Designing a minibinder against 2-phospho-L-lactate guanylyltransferase

A tryptophan in a glycine-rich loop is the landmark of our site on 2-phospho-L-lactate guanylyltransferase from Prauserella. Every structure and outcome here is a computed prediction, and none comes from an assay.

The target sequence: MQHHRGDGMWNVVVPLKELNSAKSRLRRGGLDARTYARAFALDTVAAIRGCASVGEIVVVTDDREIRRALRRFGCHFCAQGPLPGLNTAIRVGRDHLRRLFGADPCAALVGDLPALRSAELDDALRIAVDTGGQAFVTDTSGTGTTLLAAADPVLLNPSFGWGSAGLHEKAGAVRLAGEYPTLSLDVDTPAGLESAAAYGLGVHTSRLRQRTPATPR

Our starting binder, a helical protein of 63 residues: MKTEREIFYEKNKKRIDKLKEKLKKLGFPFDDNYGKYGLTPEDLPEFEKFLKNGAFEKYLKKD

Backbone model:
Amino acid sequence: MQHHRGDGMWNVVVPLKELNSAKSRLRRGGLDARTYARAFALDTVAAIRGCASVGEIVVVTDDREIRRALRRFGCHFCAQGPLPGLNTAIRVGRDHLRRLFGADPCAALVGDLPALRSAELDDALRIAVDTGGQAFVTDTSGTGTTLLAAADPVLLNPSFGWGSAGLHEKAGAVRLAGEYPTLSLDVDTPAGLESAAAYGLGVHTSRLRQRTPATPR
Amino acid sequence: MKTEREIFYEKNKKRIDKLKEKLKKLGFPFDDNYGKYGLTPEDLPEFEKFLKNGAFEKYLKKD
């Protein structure tokens, strides 16, 4: 029996435009925001590729260096287009996957999860299959969203950003109640980076953090 | 109970409605695509900047 991709397999959208424009809190902590955003993206996508339940990955970015670095993970790439915003990028990626692969299940995952464990994402996607609509995982604050998933991709209707958990819930998305310490841990601040490090960082973020000066000036 | 995004919309209603009216005149009715509360605090200035720079009009040009 030949394996069929599609059955139980998820396609994942990773919007990276937000990472290039939104890391001001890391900058205020003295970190090179673009370099860290690149490392976060590499570690996030590596973890997604490690998931048994993930088929196709589309990365939405205009950044040629990030595209080049992610090529080895077998990703599709698309440009964000003219409209700004994280939810625009997710819609572009969702529509790209639908054109190429039809009605396969689709999830949107933020690209700043440097401690993400593949097992957590696999578990969340496995549970999301049975929700009948959208399912989501909050960030550690409980007010944002790191993952939005829909087994029927026409139902994937993202409202990511500040306060998104409430909007997703009001729209009928099911909040997944599993243990997701690394899937919930998007990194926006130096303190967040330290929290992520306690769970174990991916190799790209770990290597970069080791090069950071040991003593503040 | 209103969500934090609904409260944001109410607090910034004049700004957001003005932006949405400009988008509608350009052929992009925002609410149909993103929902009534689809603008985040981060999105609002970015959409305003995009419209001010004329980039949206150039991309939607018919010629």

That tryptophan is target W162. The binder's first helix meets it, along with target L167 and K170. The second helix reaches target T88 and R91, and the third and fourth cover the target's P82, L83 and P84 loop. Each variant is made from the best design so far, the incumbent, and compared with it.

1. The model suggests that R5Q with Y34N lowers affinity for the target. In the incumbent, binder R5 hydrogen-bonds to the backbone of target S159 and lies along W162, while binder Y34 hydrogen-bonds to target T88. The shorter amides may fall short of these partners, but the variant has no reliable pose to check.

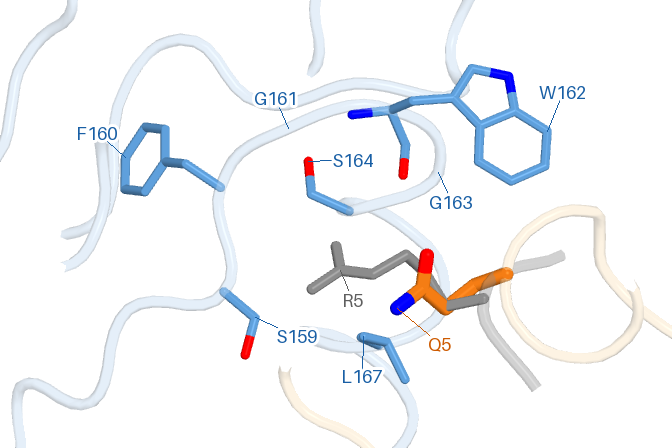
R5Q near target S159, W162 and L167, overlaid on the earlier pose, with the old side chain gray, the new one orange and target residues blue. Dashes in these pictures mark polar contacts in a single prediction; the text follows the consensus of the predictions, so the two can differ.

2. F8M, F28D and Y34F together probably make a worse binder. Binder F8 has no steady target contact, but F28D puts a charge where a ring meets target L83, and Y34F removes the hydroxyl available to target T88. Either could be costly, and the model cannot place this variant with confidence.

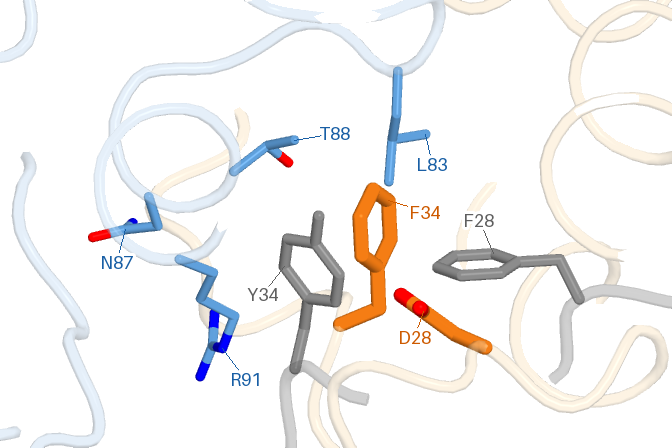
Y34F and F28D with target L83, T88 and R91.

3. We set F8I, E46F and F47W against the incumbent, and predicted binding is inferior. Binder E46 and F47, in the third helix, both rest against target P84, and F47 also reaches L83. Larger rings might crowd that loop, though the pose is too uncertain to say.

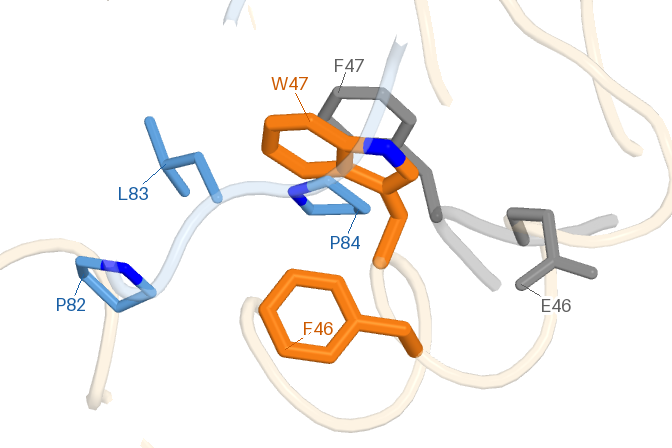
F47W and E46F beside target P82, L83 and P84.

4. The computed consequence of E4T with Y59W is weakened binding. The mutations lie at opposite ends of the binder, where E4 touches target W162 and Y59 touches target P82. No dependable pose emerges, so we cannot divide the blame.

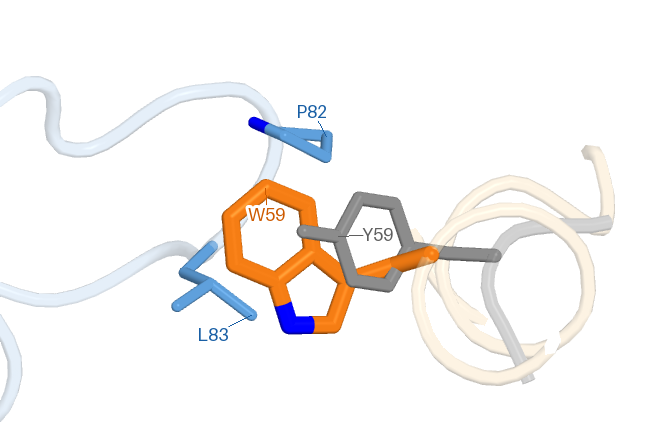
Y59W with target P82 and L83.

5. The affinity predicted for P41A with E42L trails the incumbent's by a wide margin. Binder P41 only grazes target W162, and E42 has no lasting contact, so the interface offers little explanation. The variant's placement is unresolved; perhaps the proline helps shape this binder loop.

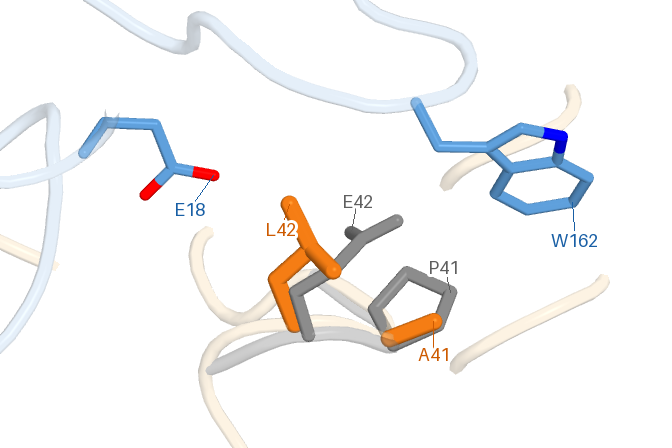
E42L and P41A, overlaid on the earlier pose, with target E18 and W162.

6. Our model has R5Q, Y37L and F50L leaving affinity lower than before. Besides losing the arginine, the binder gives up the rings that meet target L167 from position 37 and target P82 and P84 from position 50. Leucine keeps those positions nonpolar, but no convincing pose results.

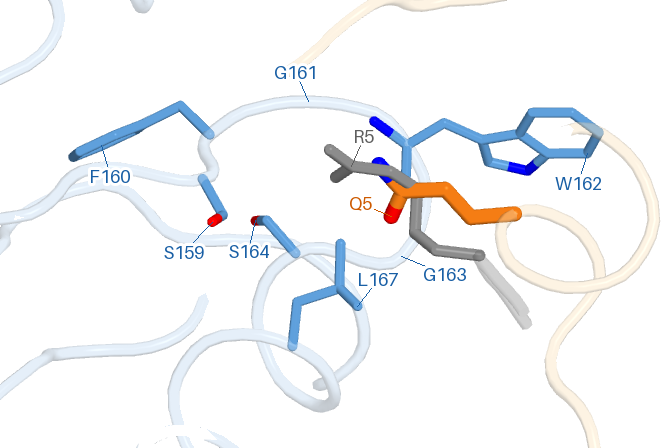
R5Q beside the target stretch from S159 to S164, and L167.

7. E4S with F50K probably gives a far better binder, and it becomes the incumbent. Binder S4 still touches target W162. K50 stays against target P84 and hydrogen-bonds to the backbone of P82, which suggests that this loop suits a nonpolar stem with a donor at its tip. Binder R5, Y34 and Y37 also gain hydrogen bonds to the backbone of target F160, P84 and S159 respectively, while binder F28 leaves target L83. The two mutations share the credit.

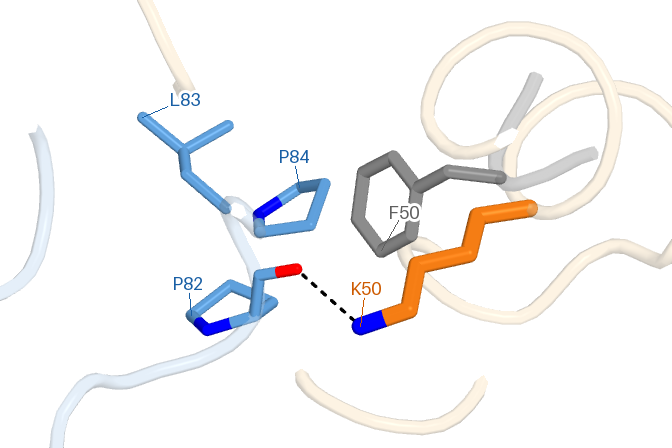
F50K with target P82, L83 and P84.

8. Compared with the new incumbent, R5M, E46Q and K50Q show far inferior modelled binding. Methionine cannot reproduce the hydrogen bonds from binder R5 to the backbone of target S159, F160 and W162. Glutamine neutralizes position 46, beside target P84, and at 50 may be too short to reach the P82 backbone. Without a trustworthy pose, these remain inferences.

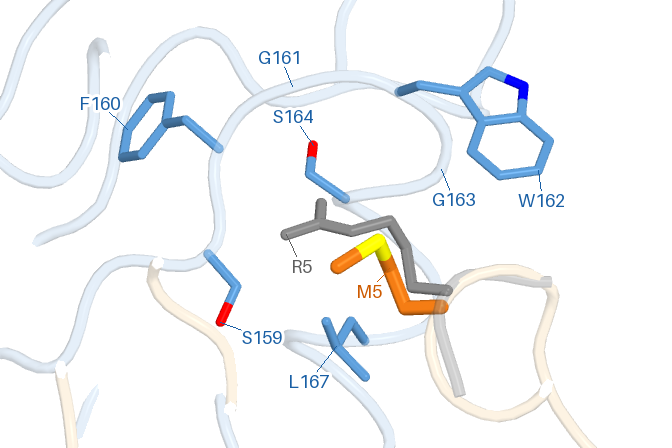
R5M, overlaid on the earlier pose, near target S159, F160, W162 and L167.

9. The expected consequence of N33Q, E46Q and F47E is greatly weakened binding. Binder N33 only brushes target R91 and N157, whereas F47 sits against target L83 and P84. A carboxylate seems a poor match for that greasy patch, although the model settles on no clear arrangement.

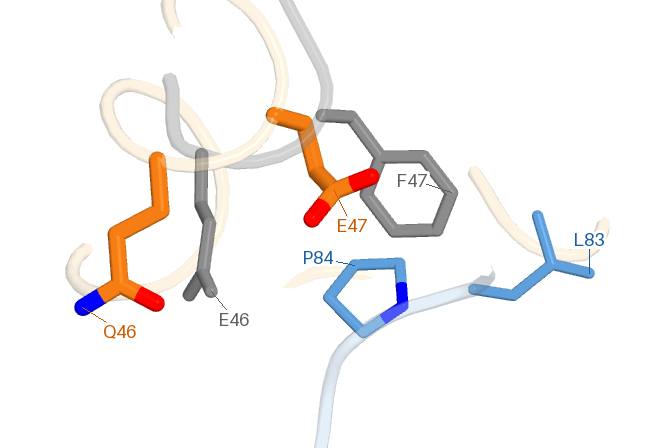
F47E and E46Q beside target L83 and P84.

10. The computed affinity of S4V with E6D falls far below the incumbent's. Binder V4 still touches target W162, and D6 keeps the salt bridge to target K170, but the shorter acid no longer nestles against that lysine. Binder M1 loses its backbone hydrogen bond to K170 and R5 leaves target G163, while Y34 trades target N87 for L83. The first helix may be less well seated.

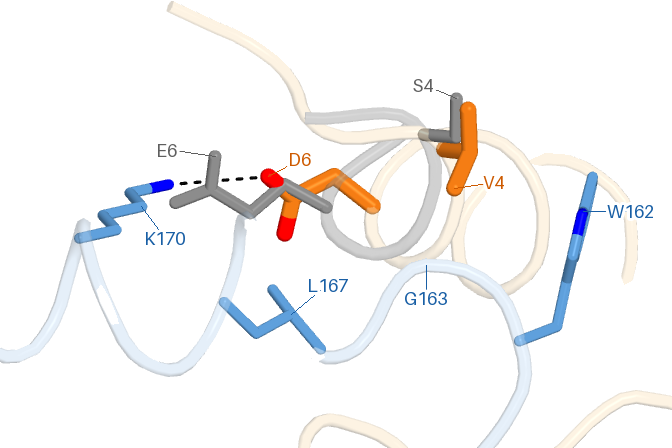
E6D and S4V with target W162, L167 and K170.

11. The model suggests that Y34D with P41G leaves affinity much lower. Binder Y34 hydrogen-bonds to target T88 and the P84 backbone while leaning on N87 and R91, a span aspartate is unlikely to cover. Glycine removes the proline ring that now meets target W162 and may loosen the binder loop. The variant's position is uncertain.

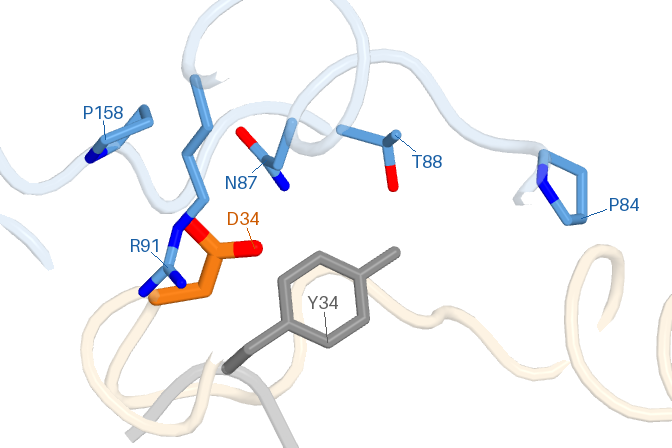
Y34D, overlaid on the earlier pose, among target P84, N87, T88 and R91.

12. E6P, D43Y and K50I probably make a far worse binder. Proline removes the charge paired with target K170 and may distort the first helix. Isoleucine has no side-chain donor for the target's P82 backbone, and tyrosine adds bulk where binder D43 skims target G85. We have no firm pose to separate these effects.

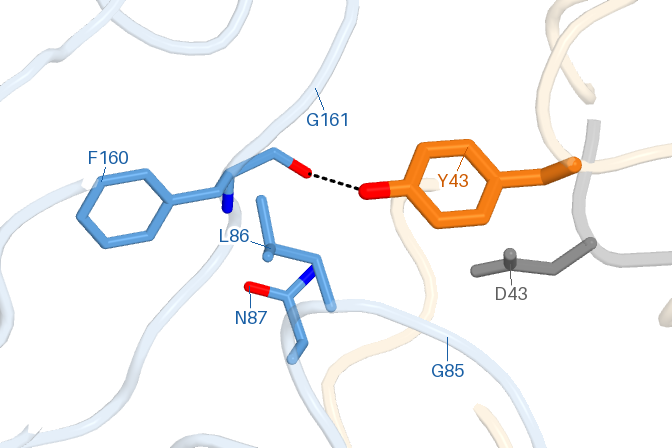
D43Y near target G85, L86 and N87.

13. Set against the incumbent, S4V with F47W is predicted to be far inferior. Binder V4 keeps contact with target W162, and W47 retains target L83 and P84 while adding a hydrogen bond to the P84 backbone. But binder Y34 loses its bond to that backbone, K50 its bond to target P82, and Y59 its contact with target G81, though F28 regains L83. The larger ring may displace its neighbors, yet S4V also appears in variant 10 and could contribute.

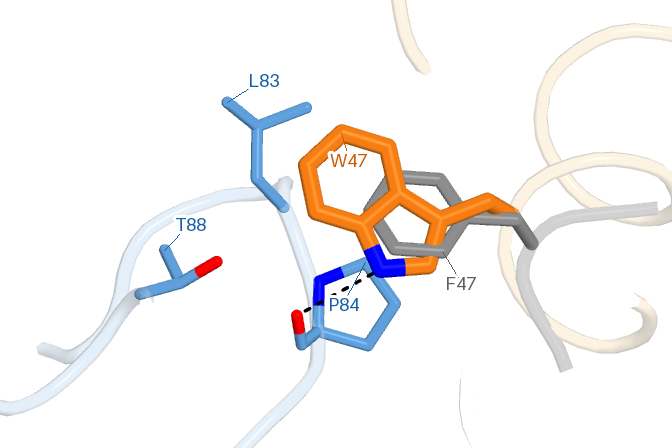
F47W with target L83, P84 and T88.

14. The modelled consequence of E42K with Y59M is sharply weakened binding. One mutation reverses a charge on the fringe of target W162, and the other removes the ring lying over target G81 and P82. Methionine may cover that stretch less well, but the model offers no credible pose.

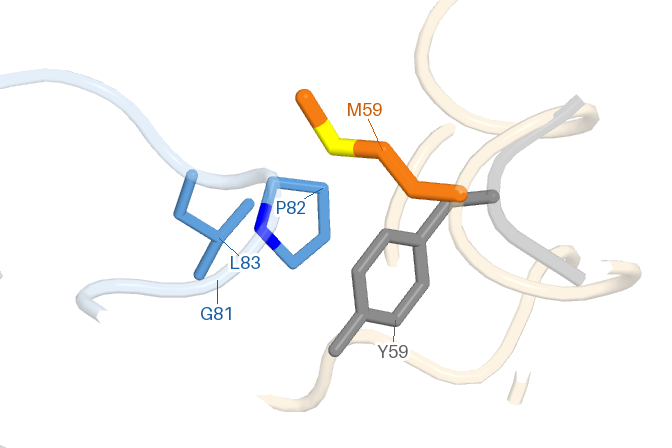
Y59M, overlaid on the earlier pose, with target G81, P82 and L83.

15. The expected affinity of L23M with F28M lags far behind the incumbent's. Binder L23 hardly reaches target L83, and F28 rests against target P82. With the variant's placement in doubt, the contacts explain little; flexible methionines may support the binder's own fold less well.

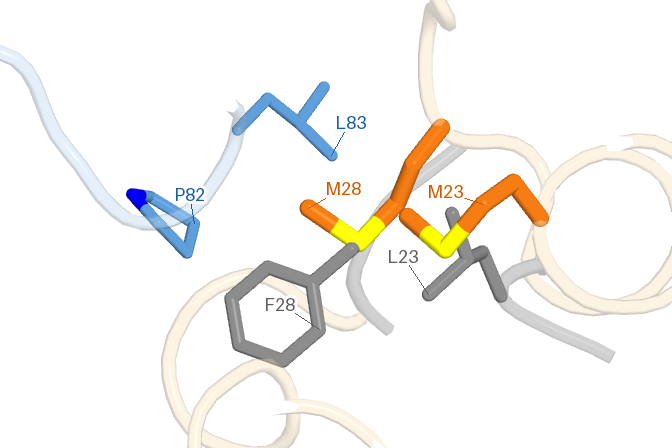
F28M and L23M beside target P82 and L83.

16. According to the model, S4N with K50Y leaves affinity far lower. Binder N4 still meets target W162 and Y50 still meets target P84, but the hydrogen bond to the P82 backbone is gone. Binder Y34 loses its bond to the P84 backbone, and the phenylalanines at 28, 47 and 56 rearrange their contacts along the loop. Tyrosine's hydroxyl apparently does not substitute for the lysine's tip.

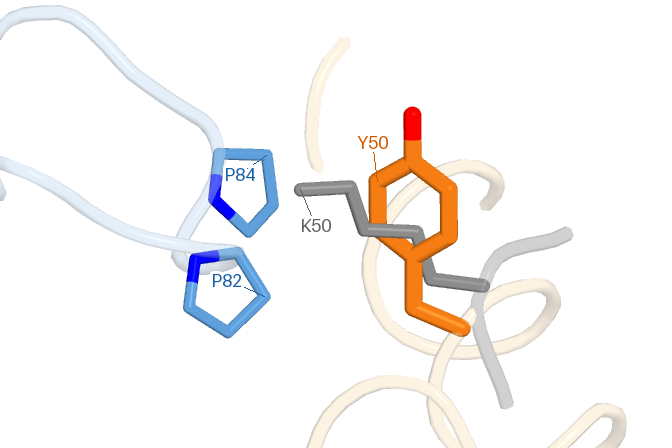
K50Y with target P82 and P84.

17. N33E, Y37N and Y59W probably give a better binder, which becomes the incumbent. Binder E33 settles against target N157. N37 gives up target L167 but keeps its backbone hydrogen bond to S159, and the broader W59 adds target A79 to G81 and P82. Binder T3 gains target K170 and Y34 sits closer to target T88, while S4 leaves W162 and R5 loses its bonds to S159 and F160. Y59W also appears in the weaker variant 4, so its value may depend on context, and no single mutation can claim this gain.

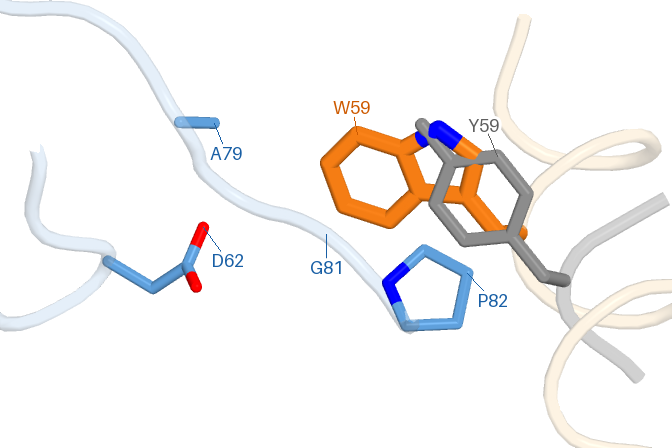
Y59W with target A79, G81 and P82.

The best design overall is variant 17, carrying E4S, N33E, Y37N, F50K and Y59W. It is predicted to bind far better than the start, and its modelled interface is confident.

The final sequence: MKTSREIFYEKNKKRIDKLKEKLKKLGFPFDDEYGKNGLTPEDLPEFEKKLKNGAFEKWLKKD

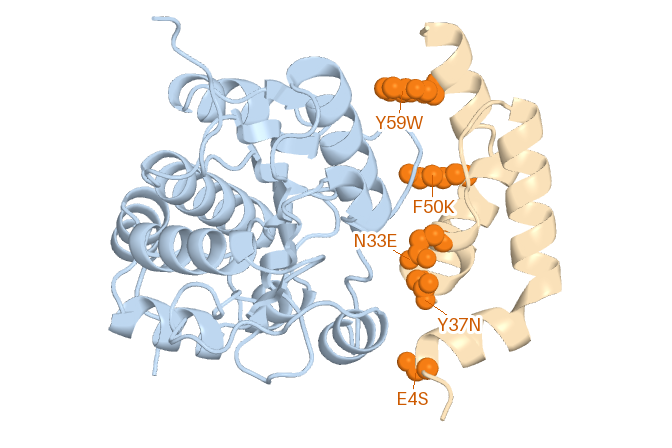
The final complex, with the target pale blue, the binder pale orange and side chains that differ from the start as orange spheres.

So what does this target want? Since every variant combines mutations, our preferences are inferences. Along the target stretch from A79 to P84, the predictions favor aromatic cover from binder F28, F47, F56 and W59, with E46 beside P84 and a lysine at 50 bonding to the P82 backbone. In the middle, they favor binder Y34 against target T88 and R91, D31 in a salt bridge with R91, and E33 against N157. The backbones of binder N37 and G38 supply hydrogen bonds to target S159 and N87. At the binder's N-terminal end, they favor a small serine at 4, arginine at 5 against target L167, and glutamate at 6 paired with K170. Close contact with our landmark, W162, seems less essential.

The predictions disfavor variants that put acids in place of binder F28, Y34 or F47, enlarge F47, shorten E6, or replace R5, P41 or K50. They also caution against trusting one new hydrogen bond, which can arrive as its neighbors lose theirs.